The target is large ribosomal subunit protein uL29 from a Planctomycetota bacterium.

Target sequence: MKIDEIDSKTDSELAYDLGQMRKELFDLRFSAVAGSSSNTAQIKVIRRSIARVHTVLHERRSGIHGKAPKQ

Starting minibinder sequence: MSERERRIRFLRQFLLFLRDAKELFAEMPPREGSEEAREKKAKIVALMRRVDPDFRPYTGSPLRDAEDMIRRVEAALRRAEAQ

Predicted starting complex, target first:
Amino acid sequence: MKIDEIDSKTDSELAYDLGQMRKELFDLRFSAVAGSSSNTAQIKVIRRSIARVHTVLHERRSGIHGKAPKQ
Amino acid sequence: MSERERRIRFLRQFLLFLRDAKELFAEMPPREGSEEAREKKAKIVALMRRVDPDFRPYTGSPLRDAEDMIRRVEAALRRAEAQ
Repeated sequence: MKIDEIDSKTDSELAYDLGQMRKELFDLRFSAVAGSSSNTAQIKVIRRSIARVHTVLHERRSGIHGKAPKQ
Repeated sequence: MSERERRIRFLRQFLLFLRDAKELFAEMPPREGSEEAREKKAKIVALMRRVDPDFRPYTGSPLRDAEDMIRRVEAALRRAEAQ
């Protein structure tokens, strides 16, 4: 998820997206453990997207960089 | 790939999975008793039985269960690497 896309979304939309990304990460890691081919590139992409969304939500809650909750 | 190498690969991947699952569960726990919670628990137990066939999942403390599984997989990985 690109930063422009994240910036355009409300806090509720980002919370929903976090939930979906975490479900996908669980499934990808489970598939890797269960003996299916690992998709390490996609795992890295999802982890980075989760980290970016966490950072933006933190900034909005804390008022950092001129951010504020977005509804 | 040898059997030893396959087991080490499995244990390393399972350890990563357990650590991610522990963080995810702590932040966004599935609703207790839900189909999602049951499905995830069943998947994790099935993998854990490949490490320890007699494993019995705890109830009432998912975080403690995750920490116990991580310790068990870490120990199994150390044993496999020492062979």

Every structure and outcome here comes from computed predictions of the interface, and none is measured.

## Round 1: binder Phe55

If we edit this binder by p.Phe55Tyr, it is predicted to bind the target more strongly. This is a loop position, and neither side chain makes lasting contact with the target. Elsewhere, binder Ala21 and Leu24 settle against target Phe26, and binder Glu23 forms a salt bridge with target Arg22. The benefit may be indirect, though the contacts don't tell us how. We keep Tyr55.

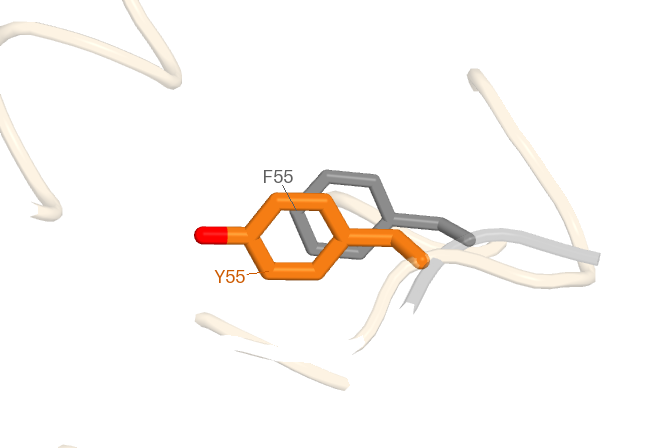
Here is p.Phe55Tyr, with the old side chain gray and the new one orange; target residues, blue in these close-ups, are too distant to appear. Here and below, any dashes link polar atoms that lie close in one sampled model; the text counts only contacts that most of the models share.

## Round 2: binder Phe25

Grafting p.Phe25Leu onto the best design so far greatly loosens its predicted grip. In helix 1, binder Phe25 only grazes target Phe26, and leucine finds no stable contact. The contacts just gained by binder Ala21, Glu23 and Leu24 disappear too, so the ring may help position its neighbours. Phe25 stays.

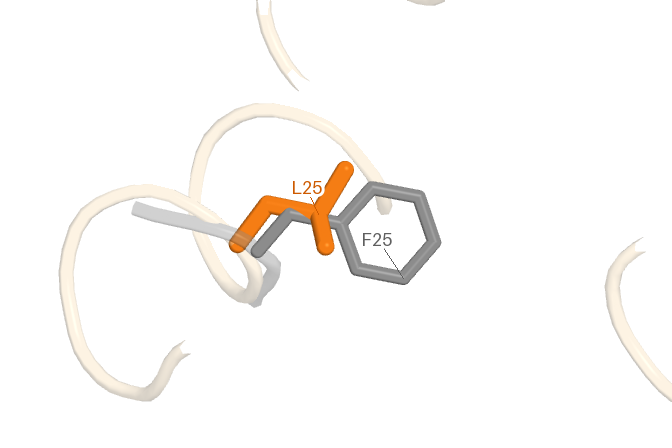
This is p.Phe25Leu, with the old binder laid onto the new pose and no target residue near enough to draw.

## Round 3: binder Glu27

Within the binder, p.Glu27Ser increases the predicted affinity. The helix 1 glutamate lies against target Leu18 and Arg22, whereas serine makes a hydrogen bond to that arginine. You might expect an acid to be the better partner, but a short polar group seems to fit this spot better. We carry Ser27 forward with Tyr55.

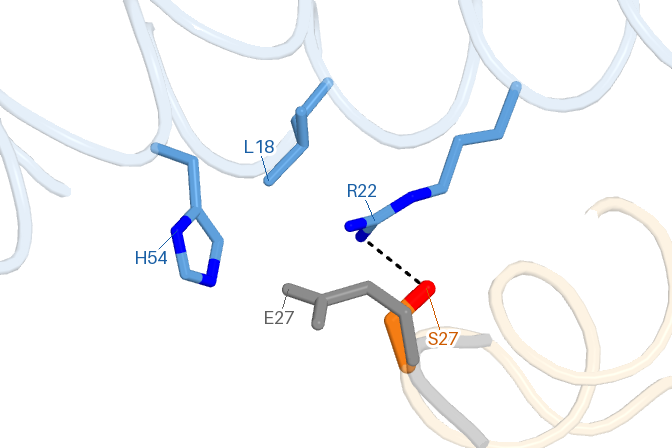
We see p.Glu27Ser beside target Leu18, Arg22 and His54.

## Round 4: binder Glu36

The helix 2 mutation p.Glu36Leu is predicted to weaken binding. Glutamate forms a salt bridge with target Lys23, while leucine can only rest against it. Other contacts reshuffle, with binder Met28, for example, leaving target Gly19 and meeting target Arg22. The likely lesson is that nonpolar contact doesn't repay the lost charge pair, and we retain Glu36.

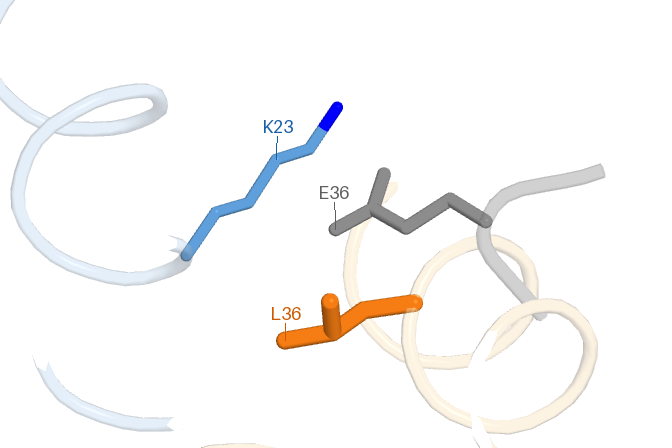
Target Lys23 appears with p.Glu36Leu, the old binder superimposed on the new pose.

## Round 5: binder Gln13

When p.Gln13Glu is modelled, the complex is about as stable as before. In helix 1, glutamine sits against target Val33, and glutamate only brushes it. That contact apparently matters little, and valine offers the new charge no partner. We stay with Gln13.

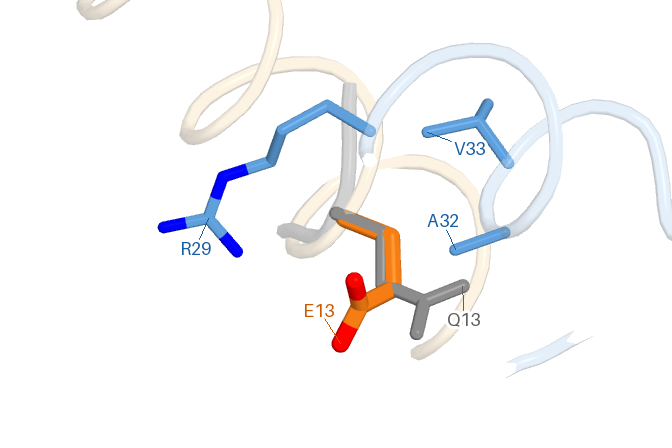
This view shows p.Gln13Glu with target Arg29, Ala32 and Val33.

## Round 6: binder Lys40

If we introduce p.Lys40Phe, the binder is expected to bind far more strongly. The helix 2 lysine already touches target Phe26; phenylalanine keeps that contact and adds target Lys23. A ring plausibly suits both the aromatic neighbour and the hydrocarbon stem of the target's lysine, and it removes a positive charge from a basic neighbourhood.

Helix 1 adjusts as well. Binder Phe25 now presses against target Arg22 and Phe26, and binder Asp20 shifts its packing from target Leu25 to Arg29. Meanwhile, binder Ala21 and Leu24 let go of target Phe26 and Lys23, respectively. Phe40 joins Ser27 and Tyr55 in the best design so far.

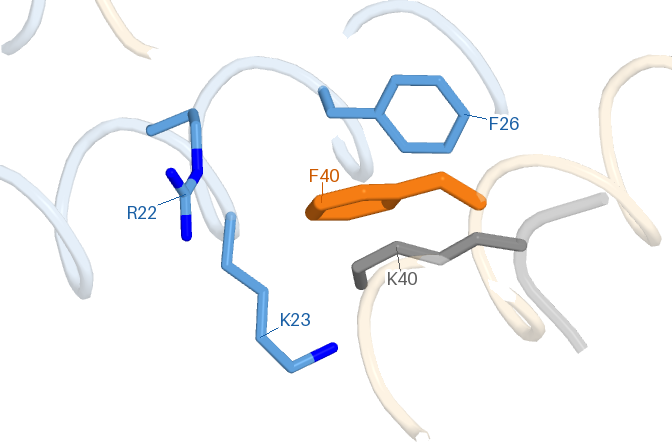
Here p.Lys40Phe is drawn with target Arg22, Lys23 and Phe26.

## Round 7: binder Lys43

Adding p.Lys43Tyr to the best design so far sharply loosens its modelled grip. This helix 2 lysine sits near the like charge of target Lys23, but it also lies along target Phe26 and Phe30 and forms a salt bridge with target Asp27. With tyrosine, the binder can't be placed reliably. Losing the bridge or adding bulk could be responsible. We keep Lys43.

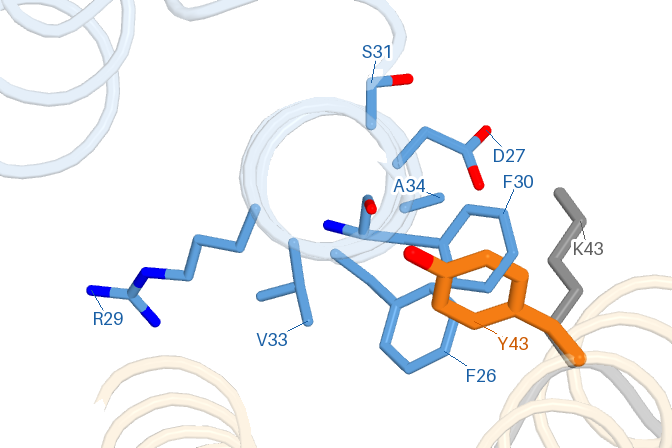
The p.Lys43Tyr variant is laid onto the earlier pose, with target Phe26, Asp27 and Phe30 among the residues drawn.

## Round 8: binder Phe25

The p.Phe25Val change greatly decreases the binder's computed affinity. By now, this helix 1 ring rests on target Arg22 and Phe26, and with valine no dependable binding arrangement emerges. Since leucine also fares badly here, hydrophobicity alone seems insufficient: the position probably needs the ring's reach and flat surface. Phe25 remains.

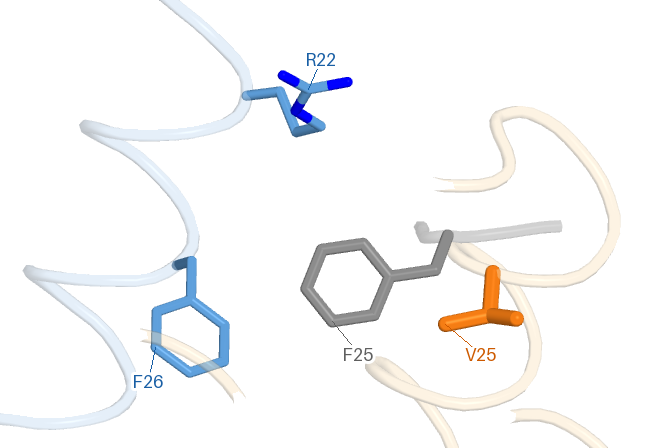
Target Arg22 and Phe26 accompany p.Phe25Val, with the variant placed on the earlier pose.

## Round 9: binder Pro29

The loop mutation p.Pro29Lys is predicted to weaken binding severely. Proline's backbone accepts a hydrogen bond from target Arg22, while the lysine variant's position on the target is uncertain. Proline restricts backbone motion, so it may be holding the loop in shape for that bond. We leave it in place.

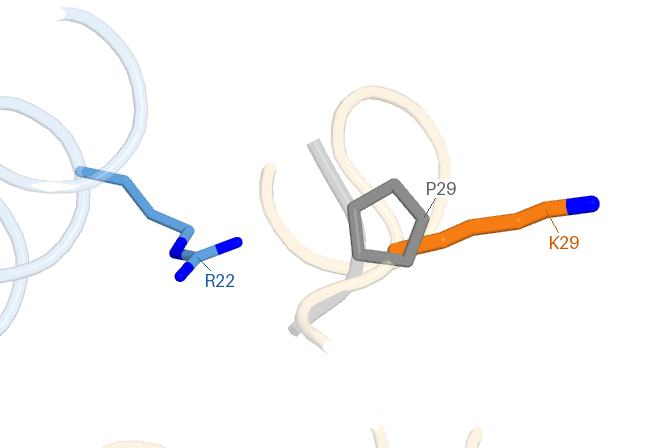
We see p.Pro29Lys near target Arg22, with the variant overlaid on the earlier pose.

## Round 10: binder Pro29

When p.Pro29Glu is modelled, the complex is strongly destabilized. In principle, glutamate could pair with target Arg22, the partner of proline's backbone, yet again we get no trustworthy placement. Opposite charges fare alike, which points to loop shape more than electrostatics. Pro29 stays.

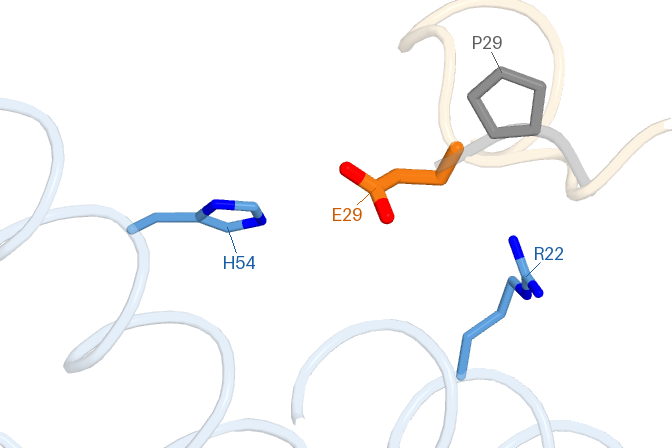
The p.Pro29Glu variant is set on the earlier pose beside target Arg22 and His54.

## Round 11: binder Asp20

If we edit the binder by p.Asp20Tyr, it is predicted to bind less strongly. This helix 1 aspartate lies against target Arg29 and forms a salt bridge with it. Tyrosine touches target Leu25, Phe26 and Arg29, and hydrogen bonds to the backbone of that phenylalanine. But the bridge is gone, binder Leu24 and Phe25 lose target Phe26, and binder Phe25 also loses target Arg22. Those costs appear to outweigh the local gains, so we retain Asp20.

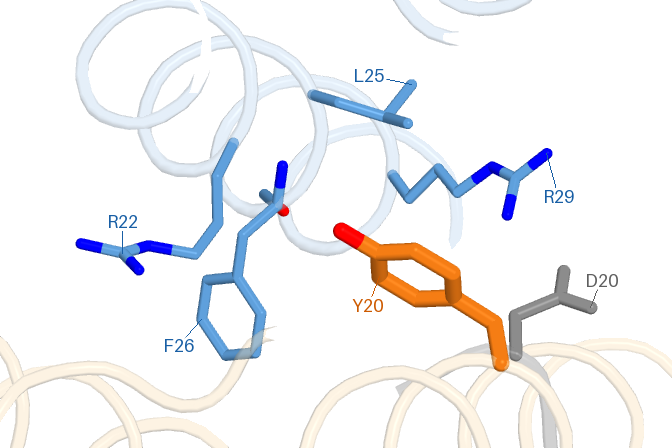
This is p.Asp20Tyr among target Arg22, Leu25, Phe26 and Arg29.

## Round 12: binder Phe40

Grafting p.Phe40Leu onto the best design so far greatly loosens its predicted hold. Leucine keeps the ring's contact with target Phe26 but misses target Lys23, and the binder shifts. Binder Phe25 comes away from target Arg22 and Phe26, and binder Met28 from target Leu18. New contacts through binder Leu16, Asp20 and Ala21 evidently don't compensate. Leucine may be too small to span this patch, and Phe40 stays.

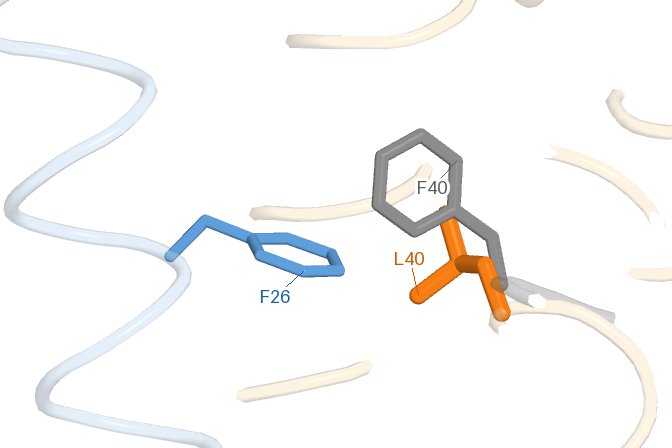
Target Phe26 is shown with p.Phe40Leu, the old binder laid onto the new pose.

## Round 13: binder Phe40

Within the binder, p.Phe40Tyr leaves the predicted affinity about the same. Both rings lie against target Lys23 and Phe26, and tyrosine adds a hydrogen bond to that lysine's backbone for no clear gain. Set beside lysine and leucine at this position, the result suggests that the aromatic ring is what counts. We continue with Phe40.

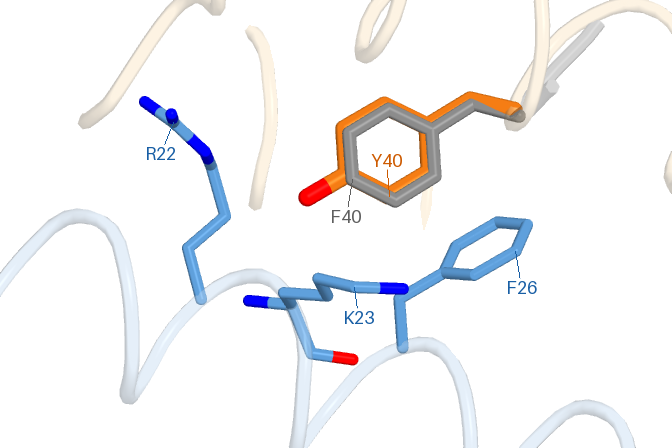
Here p.Phe40Tyr appears with target Arg22, Lys23 and Phe26.

## Round 14: binder Phe17

The helix 1 mutation p.Phe17Asp is expected to weaken binding drastically. Phenylalanine nestles among target Phe26, Arg29, Phe30 and Val33, whereas the aspartate variant has no reliable docking position. Even with an arginine nearby, burying a small acid in this largely nonpolar patch is probably costly. We keep Phe17.

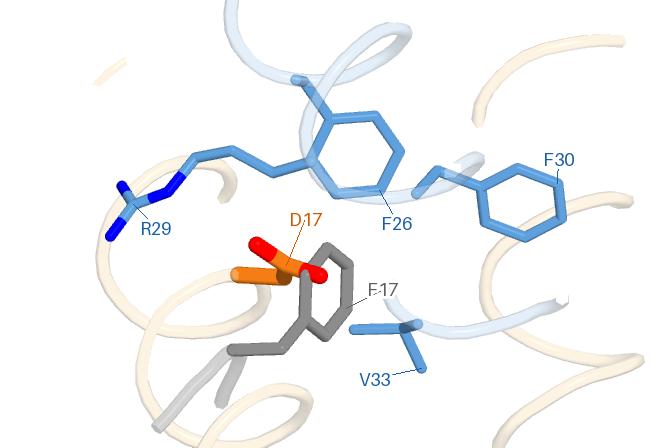
We see p.Phe17Asp with target Phe26, Arg29, Phe30 and Val33.

## Round 15: binder Asp20

When p.Asp20Gly is modelled, the complex is destabilized. Glycine gives up the salt bridge and scarcely reaches target Arg29, although binder Leu24 picks up target Leu25. Glycine may also loosen the helix, but what it shares with tyrosine is the missing negative charge, the simplest explanation for both results. Asp20 remains.

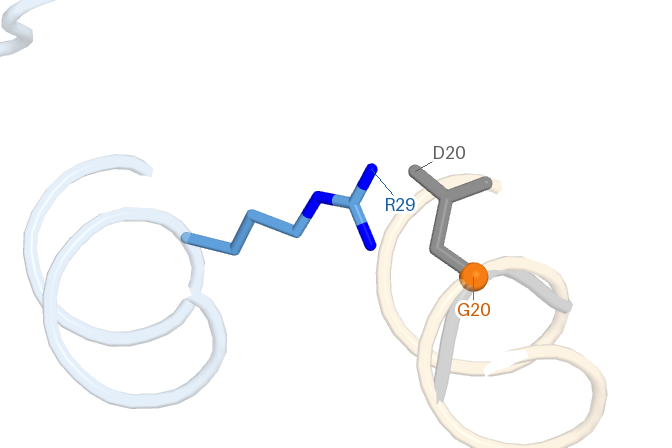
This view shows p.Asp20Gly next to target Arg29.

## Round 16: binder Leu47

If we make p.Leu47Phe, the binder is predicted to bind far less strongly. Both side chains reach from helix 2 to target Phe30, Val33 and Ala34, but with the ring the binder sits differently. Binder Phe25 loses target Arg22 and Phe26, and binder Met28 loses its backbone hydrogen bond to that arginine. Despite new contacts at binder Leu16, Asp20 and Met28, the extra bulk seems to spoil the wider fit. We retain Leu47.

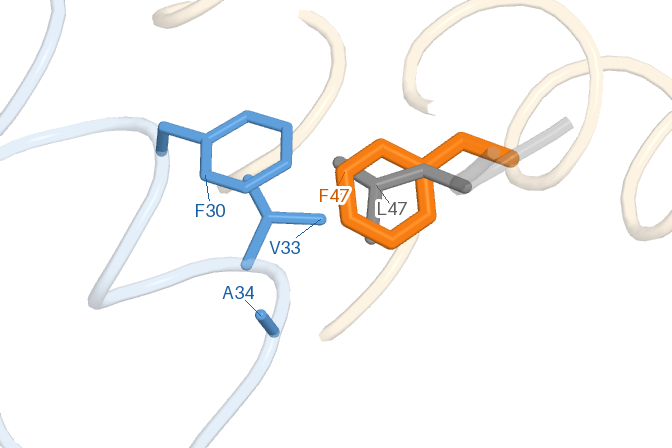
Target Phe30, Val33 and Ala34 are drawn around p.Leu47Phe.

## Round 17: binder Leu24

Putting p.Leu24Phe into the best design so far severely loosens its computed grip. This helix 1 leucine fits against target Arg22 and Phe26, and with phenylalanine the prediction settles on no convincing arrangement. There may simply be too little room for a rigid ring. Leu24 stays.

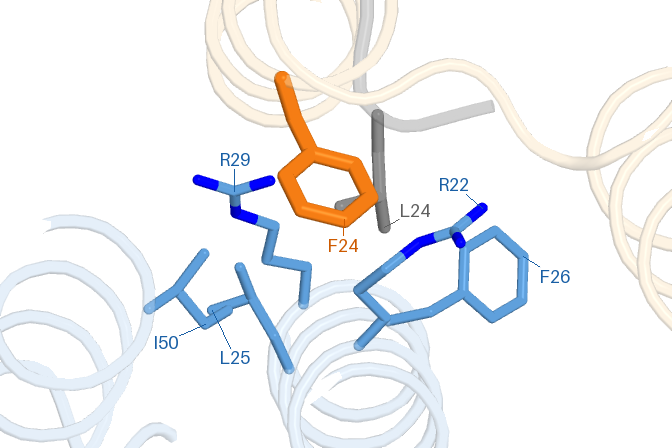
Here is p.Leu24Phe with target Arg22, Leu25, Phe26, Arg29 and Ile50.

## Round 18: binder Leu24

The p.Leu24His change greatly decreases the binder's predicted affinity. Leucine's contacts with target Arg22 and Phe26 again give way to an uncertain placement. Histidine is more polar than phenylalanine, but both are flat rings, so this site may depend on leucine's branched, aliphatic shape. We keep the leucine.

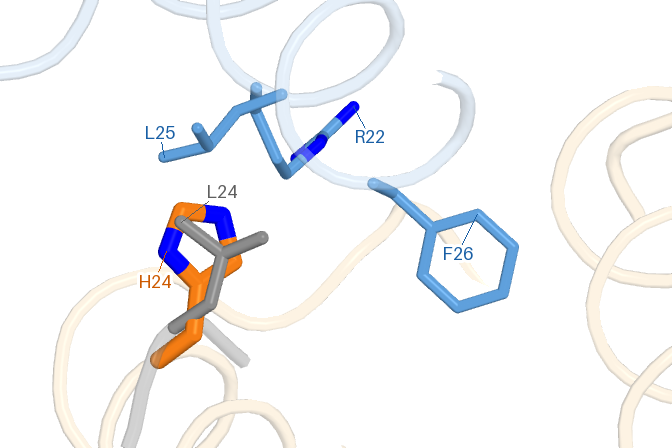
The p.Leu24His variant is laid onto the earlier pose with target Arg22, Leu25 and Phe26.

## Round 19: binder Phe17

The helix 1 mutation p.Phe17Ala is predicted to weaken binding greatly. A methyl group can hardly cover target Phe26, Arg29, Phe30 and Val33 as the ring does, and the variant can't be positioned with confidence. Alanine is uncharged and suits helices, so loss of the large nonpolar surface could explain both this result and the one with aspartate. Phe17 remains.

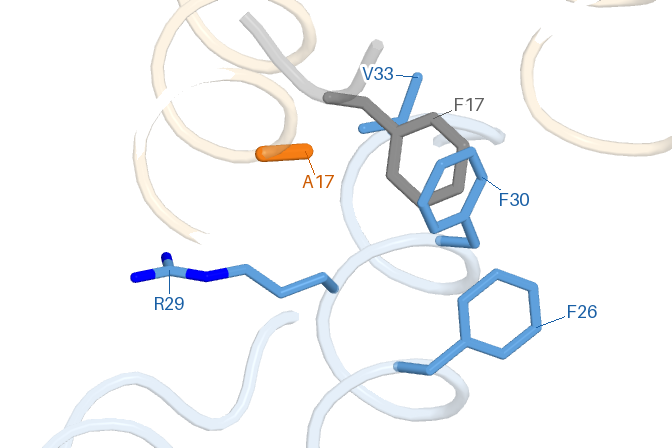
We see p.Phe17Ala beside target Phe26, Arg29, Phe30 and Val33.

## The final design and what the predictions favor

The best design overall carries p.Glu27Ser+p.Lys40Phe+p.Phe55Tyr. It is predicted to bind far more strongly than the starting binder, and its interface is modelled with confidence.

Final sequence: MSERERRIRFLRQFLLFLRDAKELFASMPPREGSEEAREFKAKIVALMRRVDPDYRPYTGSPLRDAEDMIRRVEAALRRAEAQ

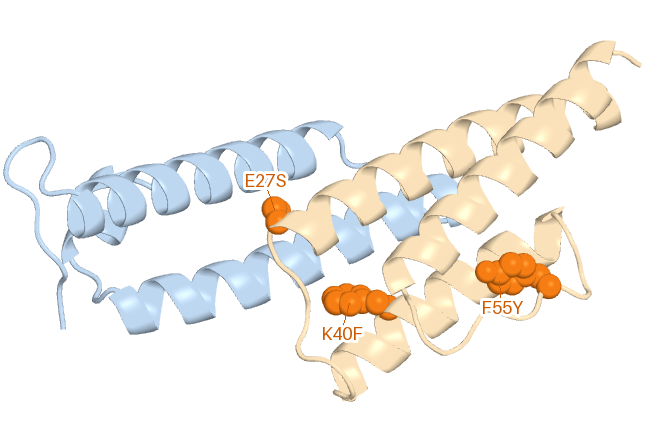
The whole final complex shows the target in pale blue and the binder in pale orange, with side chains that differ from the start as orange spheres.

So what does this target want? The predictions favor a closely fitted nonpolar cover over target Phe26, Phe30 and Val33. On the binder, that means phenylalanine at 17 and 25, phenylalanine or tyrosine at 40, and leucine at 24 and 47. Binder Phe10, Phe14 and Ile44 complete the cover, and binder Met28 reaches target Leu18, Arg22, Ile50 and His54, although no round tests those positions.

Around that patch, they favor matched charges: binder Asp20 with target Arg29, binder Lys43 with target Asp27, and binder Glu36 with a basic partner, target Arg22 in the final model. They also favor the binder's small polar Ser27, its rigid Pro29 and, for reasons the contacts leave open, its Tyr55.

Finally, the predictions argue against shrinking the binder's key aromatic side chains, putting rings in place of Leu24 or Leu47, swapping Pro29 for a charged residue, or trading a salt bridge for more packing. A new contact is worth having only if the rest of the interface still fits.